An arginine stands out on the surface this binder is built against. It sits on a helix of the target, a MaoC family dehydratase from Labrys, with lysines and a pair of neighboring leucines close by, so a binder here has to satisfy positive charge and cover greasy surface at once. Everything below, structures and outcomes alike, is computed; nothing has been measured in an assay.

The target, which may be one domain of a longer protein: MKYFEDLAIGDIDEIGAFTFSAESIKRFARDYDPQRFHVDEAAAEASLYGGLIASGWQVAAIWMKLMVAHQETEVARAKLLGKPVVKLGPSPGFRNMVWAKPVRPGDTLRYSVEITAKKESASRPEWGIVSMLSSALNQHGEQAFKFDGVVFWERRA

The starting design, an 84-residue minibinder: NPEADRLRAEIERKNRLLDEADGGLSEDQAEKLADALLAVEARAEQFLDQNEDAASEESIRELRRRLERFTAKIERVFERLRAS

Co-folded model of the target and the binder:
Amino acid sequence: MKYFEDLAIGDIDEIGAFTFSAESIKRFARDYDPQRFHVDEAAAEASLYGGLIASGWQVAAIWMKLMVAHQETEVARAKLLGKPVVKLGPSPGFRNMVWAKPVRPGDTLRYSVEITAKKESASRPEWGIVSMLSSALNQHGEQAFKFDGVVFWERRA
Amino acid sequence: NPEADRLRAEIERKNRLLDEADGGLSEDQAEKLADALLAVEARAEQFLDQNEDAASEESIRELRRRLERFTAKIERVFERLRAS
């Protein structure tokens, strides 16, 4: 992982993929978004969606899970190679979250993050502020999910 | 489980690369090796997480055991490479 100063606008990381099974869709939805077309295949078939679809919140939750695993891999890499561990700070939020296409049983989403802007933090000089576009493409190359995020990024001392 | 078997076979192949690397690597070779090893580790960890319901299956238990040994070996080999 690069320090803030070494980031280039347009840098893209692929953070992982996830295949949505019917069982994983229903399991998530029962706990977090129990609308009938997410939990009951017969009700979903009768709905406007014409079949089971994943909760949009599951699609977003998988992004966070893959991002955490990706960050853990970057930390492990730095430690194996005897390099400094670059830290990420808090994220103040996100904007423009879009679930552009339904995610159905058997779909695989591939998630990526693109650096879209960076600026120095006036209030926290040890950090930079990095803007990122997070997105997911399905197995057909179609965009199913995106949002704009911001994160604090460690600067070189 | 056929995916568990494939991942275990890939770990075995990477174990052989680790054995060969214990004699020393250039910095670039070490970086490429670390990337390849961590990629396999990450895929295996994701597979095990996605298949918790099948954790009692023998092929999945064997994969978990091999992955634990693999992770430990990666750390030992790279510790020696950094020290040399």

The arginine is Arg77 of the target. In the starting model, binder helix 2 lies across it: Glu31 forms salt bridges with target Arg77 and Lys83, and Asp35 forms another with Arg77. Binder Leu38 covers target Thr73, Ala76 and Leu80 along with the arginine. Farther along helix 2, Gln46 hydrogen-bonds to the backbone of target Ala17, Asp49 pairs with Lys65, and Gln50 rests against Phe18. Asp53, in the loop beyond, pairs with Arg27. Helix 3 supplies Ile74 and Phe78 for target Leu80 and Leu81, while the side chain of Arg82 hydrogen-bonds to the backbone of Lys79 and Leu80. This design is the first "current lead"; each trial is compared with whichever design holds that place.

What happens when Glu31→Asn/Ala42→His/Gln50→Tyr on helix 2 are combined with Ile74→Glu on helix 3? The combination ranks far worse, and the current lead stays. The model no longer places the binder confidently, so the new contacts cannot be read. Before the change, Glu31 paired with target Arg77 and Lys83, Ala42 lay near Thr73, Gln50 touched Phe18 and Ile74 covered Leu80. Neutral Asn cannot replace a salt bridge, and Glu is a poor match for a leucine; either may contribute, but the trial cannot separate them.

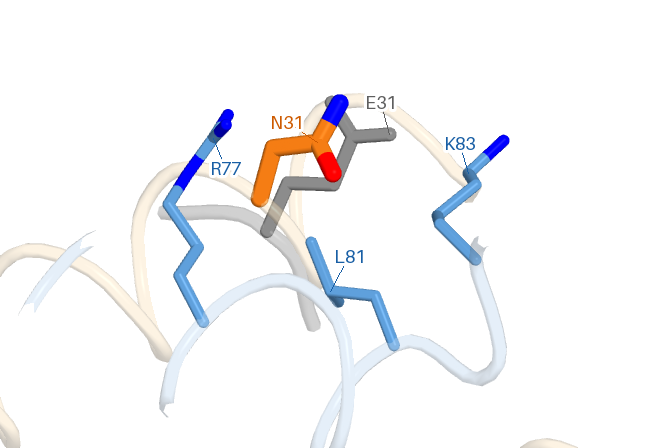
Glu31→Asn near target Arg77, Leu81 and Lys83, with the old side chain gray, the new one orange and the target's residues blue. Dashes in these pictures mark polar contacts in a single prediction; some don't hold up in repeat predictions, and the text doesn't count them.

How does the current lead respond to Glu12→Asp on helix 1 and Gln50→Glu on helix 2? It comes out about level in the prediction, and the substitutions are not kept. Residue 12 has no steady target contact in either form. Glu50 still rests against target Phe18, as Gln50 did, which may be why little changes. Elsewhere, binder Asp53 loses its salt bridge with target Arg27 and ends up near Glu23, a like charge, without a clear predicted cost.

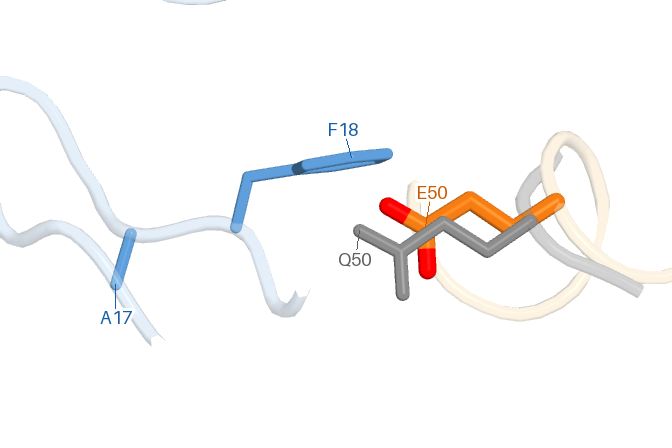
Gln50→Glu beside target Ala17 and Phe18.

Can helix 2 take Ala30→Val while helix 3 takes Phe78→Lys? Together they are predicted to bind far worse, so the current lead is unchanged. Ala30 only grazed target Leu81, whereas Phe78 covered both Leu80 and Leu81. With no reliable placement for the variant, its own contacts are unknown. Giving up a large aromatic side chain over leucines is a plausible reason, though the pair was tested together.

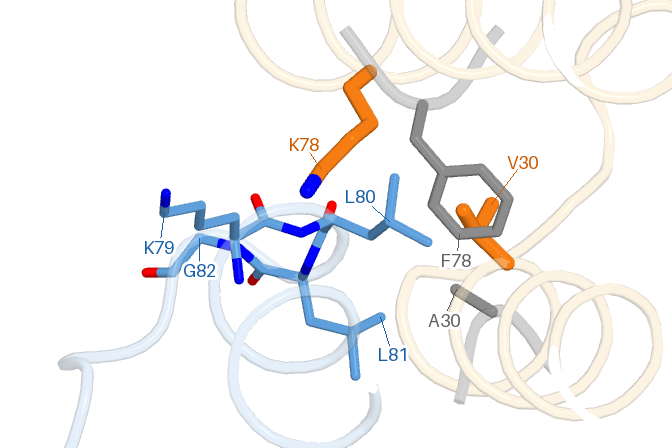
Phe78→Lys and Ala30→Val near target Lys79, Leu80, Leu81 and Gly82, with the variant laid onto the earlier design's pose.

What does Glu27→Gln do near the start of helix 2? It ranks about the same, and the current lead stays in place. Glu27 makes only slight contact with target Lys83, and so does Gln27, so removing the charge probably costs little here. Binder Gln50 gains a hydrogen bond to the backbone of target Ala17, while Asp53 moves near the like-charged Glu23; neither brings a clear predicted change.

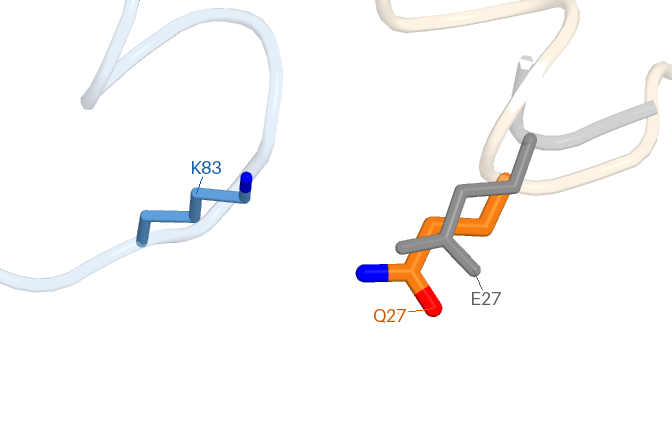
Glu27→Gln beside target Lys83.

And Leu37→Val, also on helix 2? This single substitution is predicted to bind better and becomes the current lead. Neither side chain has a steady contact with the target, so the interface does not explain the gain. Val is a smaller hydrophobic residue than Leu, and an effect within the binder itself is possible, but the contacts cannot confirm it.

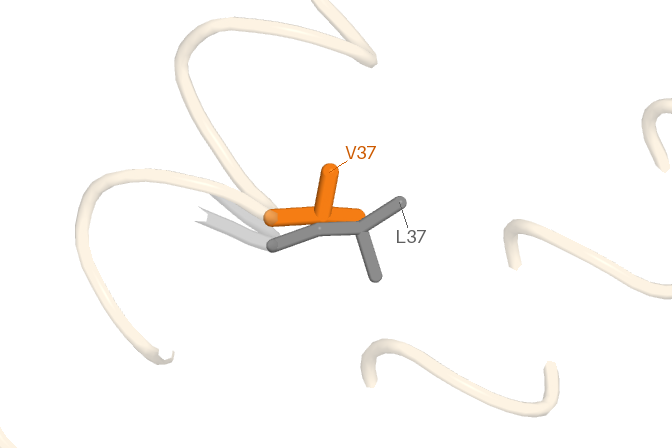
Leu37→Val, with no target residue close enough to be drawn.

With Val37 in place, what follows from Ala30→Gly/Ala34→Glu/Ala42→His on helix 2 and Arg82→Glu on helix 3? The set ranks far worse and is dropped. Ala34 had been covering target Leu81, Ala30 and Ala42 had only slight contacts with Leu81 and Thr73, and Arg82 had been hydrogen-bonding to the backbone of Lys79 and Leu80. The variant has no trustworthy pose. Charged Glu34 would suit Leu81 poorly, which may be part of the loss, but no single member of the set can be blamed.

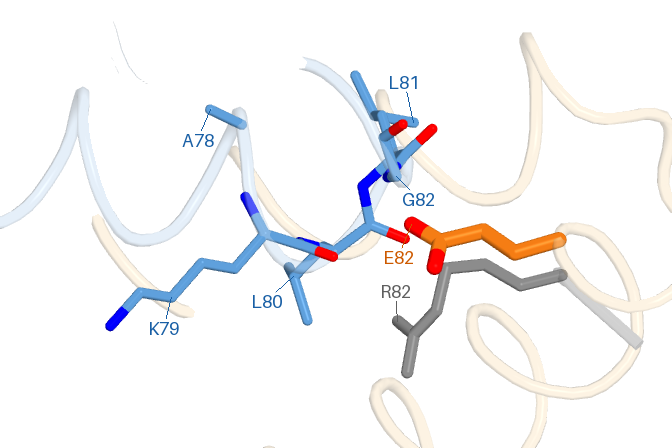
Arg82→Glu near target Ala78, Lys79, Leu80, Leu81 and Gly82, with the variant laid onto the earlier design's pose.

What if two negative charges become positive, through Glu45→Lys on helix 2 and Glu52→Arg in the loop after it? The pair comes out ahead in the prediction and is carried forward. The contacts do not say why. Neither glutamate had a steady target contact, Lys45 has none either, and Arg52 lands near target Lys65, a like charge that would not be expected to help. The gain belongs to the pair, not to either residue alone.

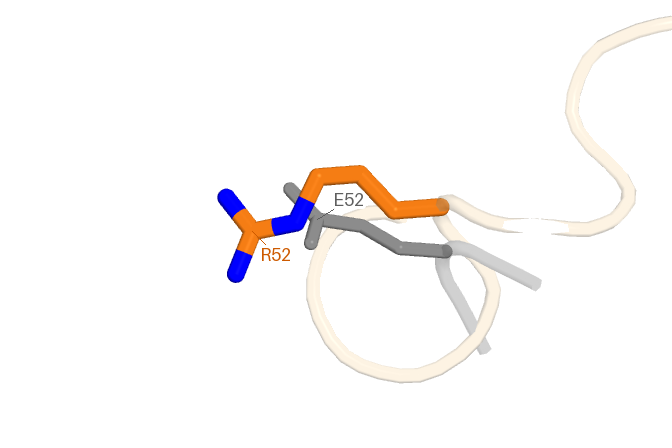
Glu52→Arg, with no target residue close enough to be drawn.

Does Glu27→Ser matter in this new background? It ranks about the same, so the current lead keeps Glu27. The slight contact with target Lys83 disappears, because Ser27 has no steady contact at all. Together with the earlier Gln variant, this suggests that the charge at position 27 adds little.

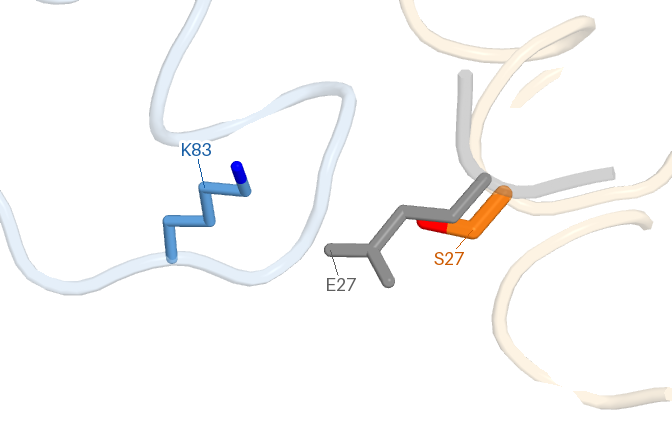
Glu27→Ser beside target Lys83.

What do Ala30→Arg/Glu41→Trp/Gln46→Leu/Gln50→Asp do together along helix 2? They bring a predicted gain, and the four-part change becomes the current lead. Arg30 still only grazes target Leu81. Trp41 now covers Ala76, where Glu41 had no steady contact. Leu46 gives up the hydrogen bond to the backbone of Ala17 and settles against Lys65 and Ala69. Asp50 leaves Phe18 and forms a salt bridge with Lys65, and the existing Lys45 now pairs with target Glu72. Added hydrophobic cover and better-matched charges may both help, but their shares are unknown.

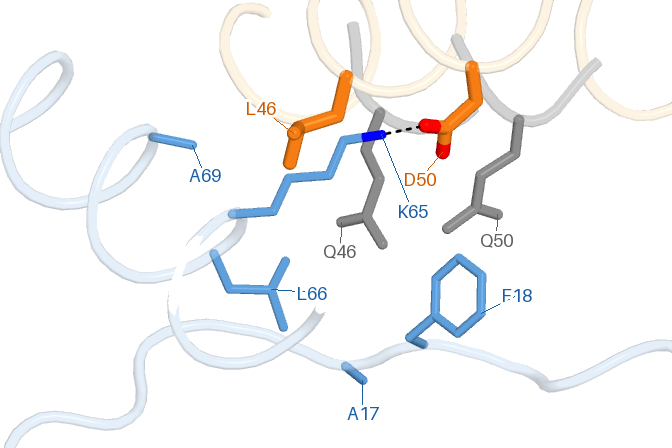
Gln46→Leu and Gln50→Asp near target Ala17, Phe18, Lys65, Leu66 and Ala69.

How much changes with Trp41→Arg/Leu46→Gln on helix 2, alongside Glu20→Ala on helix 1 and Glu79→Ala on helix 3? The prediction comes out about even, and the current lead stands. Arg41 keeps only a slight contact with target Ala76, and Gln46 exchanges its cover of Lys65 and Ala69 for the hydrogen bond to the Ala17 backbone. Positions 20 and 79 have no steady target contact before or after. One polar contact may make up for lost hydrophobic cover, though changes elsewhere in the set could also be compensating.

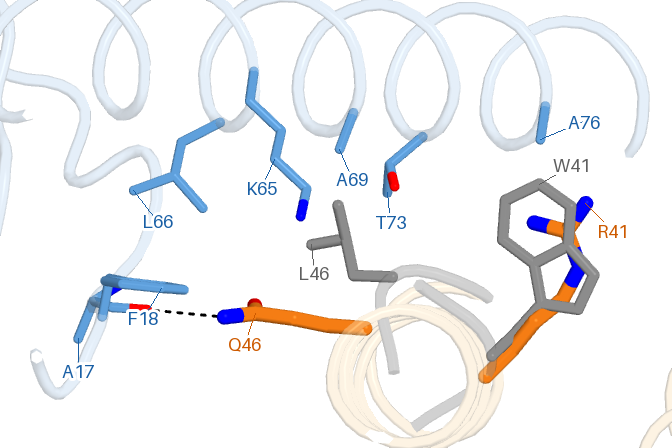
Leu46→Gln and Trp41→Arg near target Ala17, Phe18, Lys65, Leu66, Ala69, Thr73 and Ala76.

What does Phe78→Asp do on its own, on helix 3? It is predicted to bind worse, and the current lead keeps Phe78. Asp78 still touches target Leu80 and also Lys79, but contact with Leu81 is gone, and binder Arg82 loses its hydrogen bonds to the backbone of Lys79 and Leu80. New contacts from Trp41 to Glu72 and from Val77 to Leu80 do not make up the difference. A small charged side chain is likely a poor replacement for an aromatic one against leucines, even with a lysine nearby.

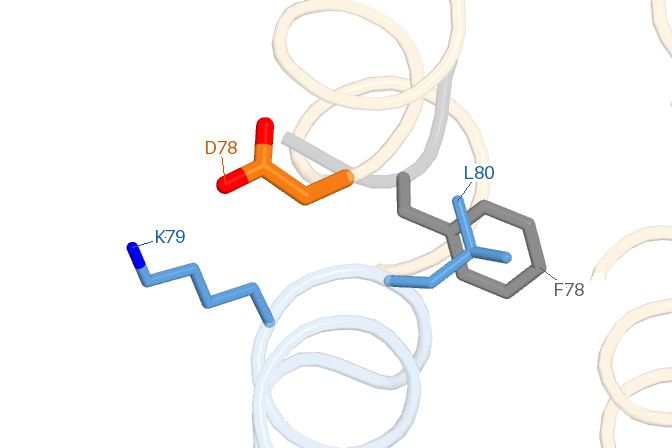
Phe78→Asp near target Lys79 and Leu80, with the old binder laid onto the new pose.

Is there room for Ala34→Val on helix 2, with Glu75→Thr on helix 3? The pair ranks about the same and is not adopted. Val34 reaches target Leu80 as well as Leu81, which Ala34 already covered, while residue 75 has only a slight contact with Leu80 in both forms. Meanwhile, binder Phe78 loses its contact with Leu81. The added and lost hydrophobic contacts may roughly cancel.

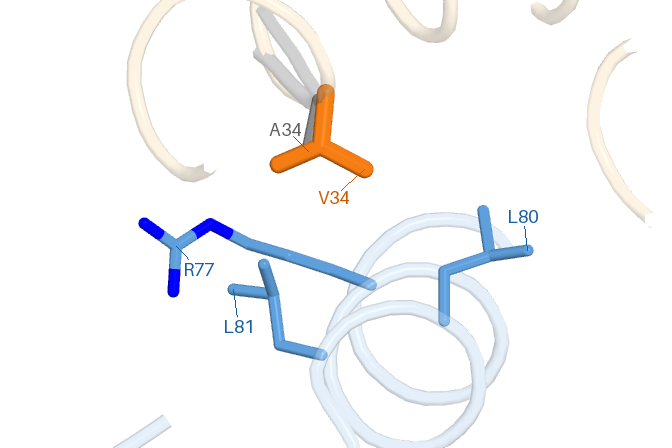
Ala34→Val near target Arg77, Leu80 and Leu81.

What becomes of the current lead with Ala34→Gly/Asp50→His on helix 2 and Glu75→Arg/Arg82→Tyr on helix 3? It suffers a large predicted loss, and the set is rejected. Previously, Ala34 covered target Leu81, Asp50 paired with Lys65, Glu75 grazed Leu80 and Arg82 hydrogen-bonded to the backbone of Lys79 and Leu80. No confident placement shows what replaces these contacts. His lacks the full negative charge that Asp offers a lysine, a possible contributor among several untested alone.

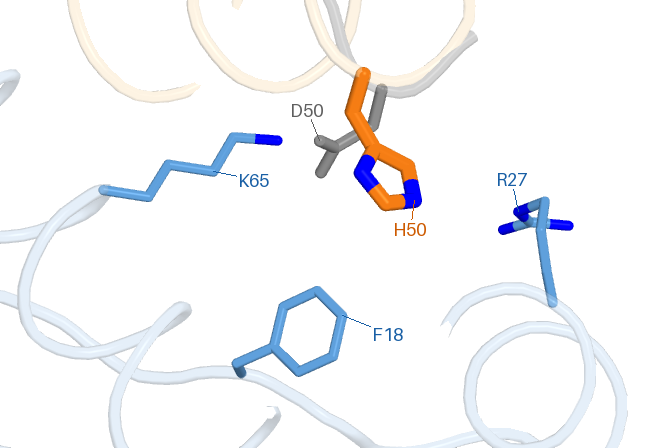
Asp50→His near target Phe18, Arg27 and Lys65, with the variant laid onto the earlier design's pose.

Can Leu46→Trp improve the middle of helix 2? There is no clear predicted change, so Leu46 stays. Trp46 covers target Phe18, Lys65 and Leu66, where Leu46 covered Lys65 and Ala69, but binder Asp50 loses its salt bridge with Lys65. The larger aromatic surface may be offset by that lost charge pairing.

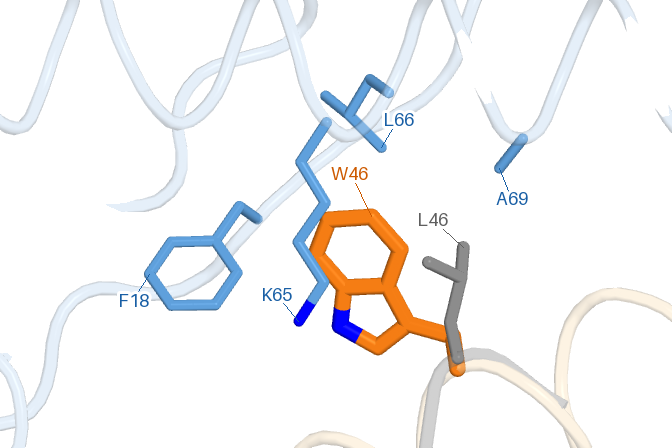
Leu46→Trp near target Phe18, Lys65, Leu66 and Ala69.

Does the shorter acid work at the arginine, with Glu31→Asp? It ranks about the same, and the current lead retains Glu31. Asp31 keeps the salt bridges with target Arg77 and Lys83 but loses the contact with Leu81. The preserved negative charge probably accounts for most of the tolerance.

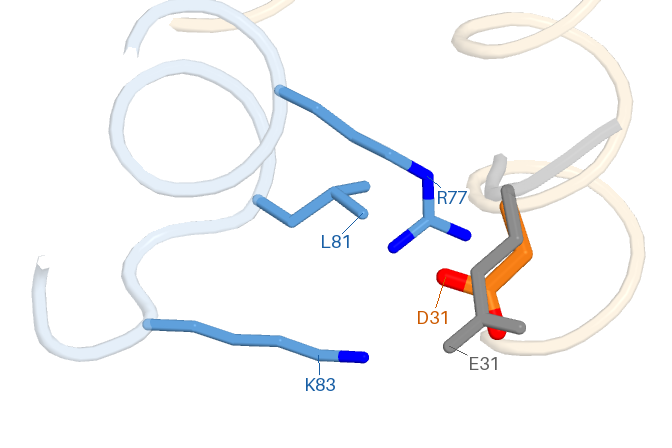
Glu31→Asp near target Arg77, Leu81 and Lys83.

Finally, what do Asp49→Glu on helix 2 and Phe78→Arg on helix 3 do together? They come out behind in the prediction, and the current lead is unchanged. Glu49 makes only slight contact with target Lys65, where Asp49 had a salt bridge. Arg78 still touches Leu80 but not Leu81, and binder Arg82 again loses its backbone hydrogen bonds, despite a new contact from binder Leu81 to target Leu80. Losing the aromatic cover fits the single Asp variant, but the share due to Glu49 remains open.

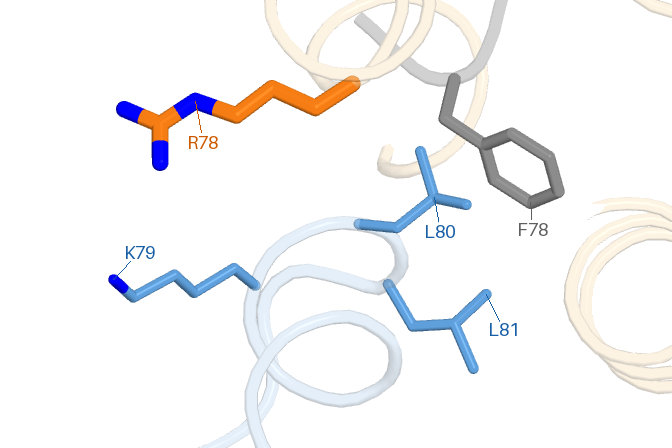
Phe78→Arg near target Lys79, Leu80 and Leu81.

The overall best is therefore the lead that joined Arg30, Trp41, Leu46 and Asp50 to the earlier Val37, Lys45 and Arg52. It is predicted to bind far better than the starting design, with a confidently modelled interface: NPEADRLRAEIERKNRLLDEADGGLSEDQREKLADAVLAVWARAKLFLDDNRDAASEESIRELRRRLERFTAKIERVFERLRAS

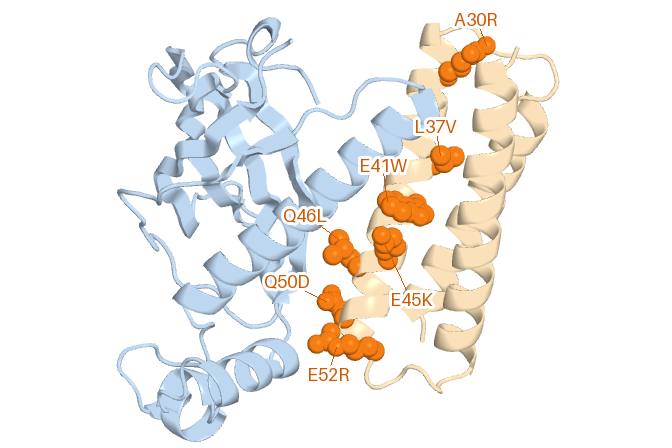
The whole final complex, with the target pale blue, the binder pale orange and the side chains that differ from the start shown as orange spheres.

What this target wants, as far as the predictions favor anything, is acid for its basic residues and hydrophobic cover for its leucines. Near Arg77 and Lys83, position 31 calls for a negative charge: Glu and Asp rank alike, while neutral Asn appears only in a failed combination. Asp35 also pairs with Arg77 but was never varied. Near Lys65, Asp49 and Asp50 are sensible choices, though the evidence is softer, since Glu49 was tested only alongside a change at Phe78 and the Asp50 salt bridge can vanish without a clear predicted loss.

Phe78 carries the clearest lesson. Asp alone ranks worse there, and Lys and Arg both appear in losing pairs, so the predictions favor keeping a large aromatic over Leu80 and Leu81. Small hydrophobic residues suit position 34, where Ala and Val both serve; Glu and Gly occur only in failed sets. Arg82 is worth keeping for its hydrogen bonds to the target's backbone, although its replacements were never tested alone.

Other positions are more forgiving. Position 46 accepts Leu, Trp or, within a larger set, Gln, and position 27 seems to matter little. Val37 is favored for reasons the interface does not show. The main things to avoid are charged side chains in place of Phe78 and, more tentatively, loss of the acid facing Arg77.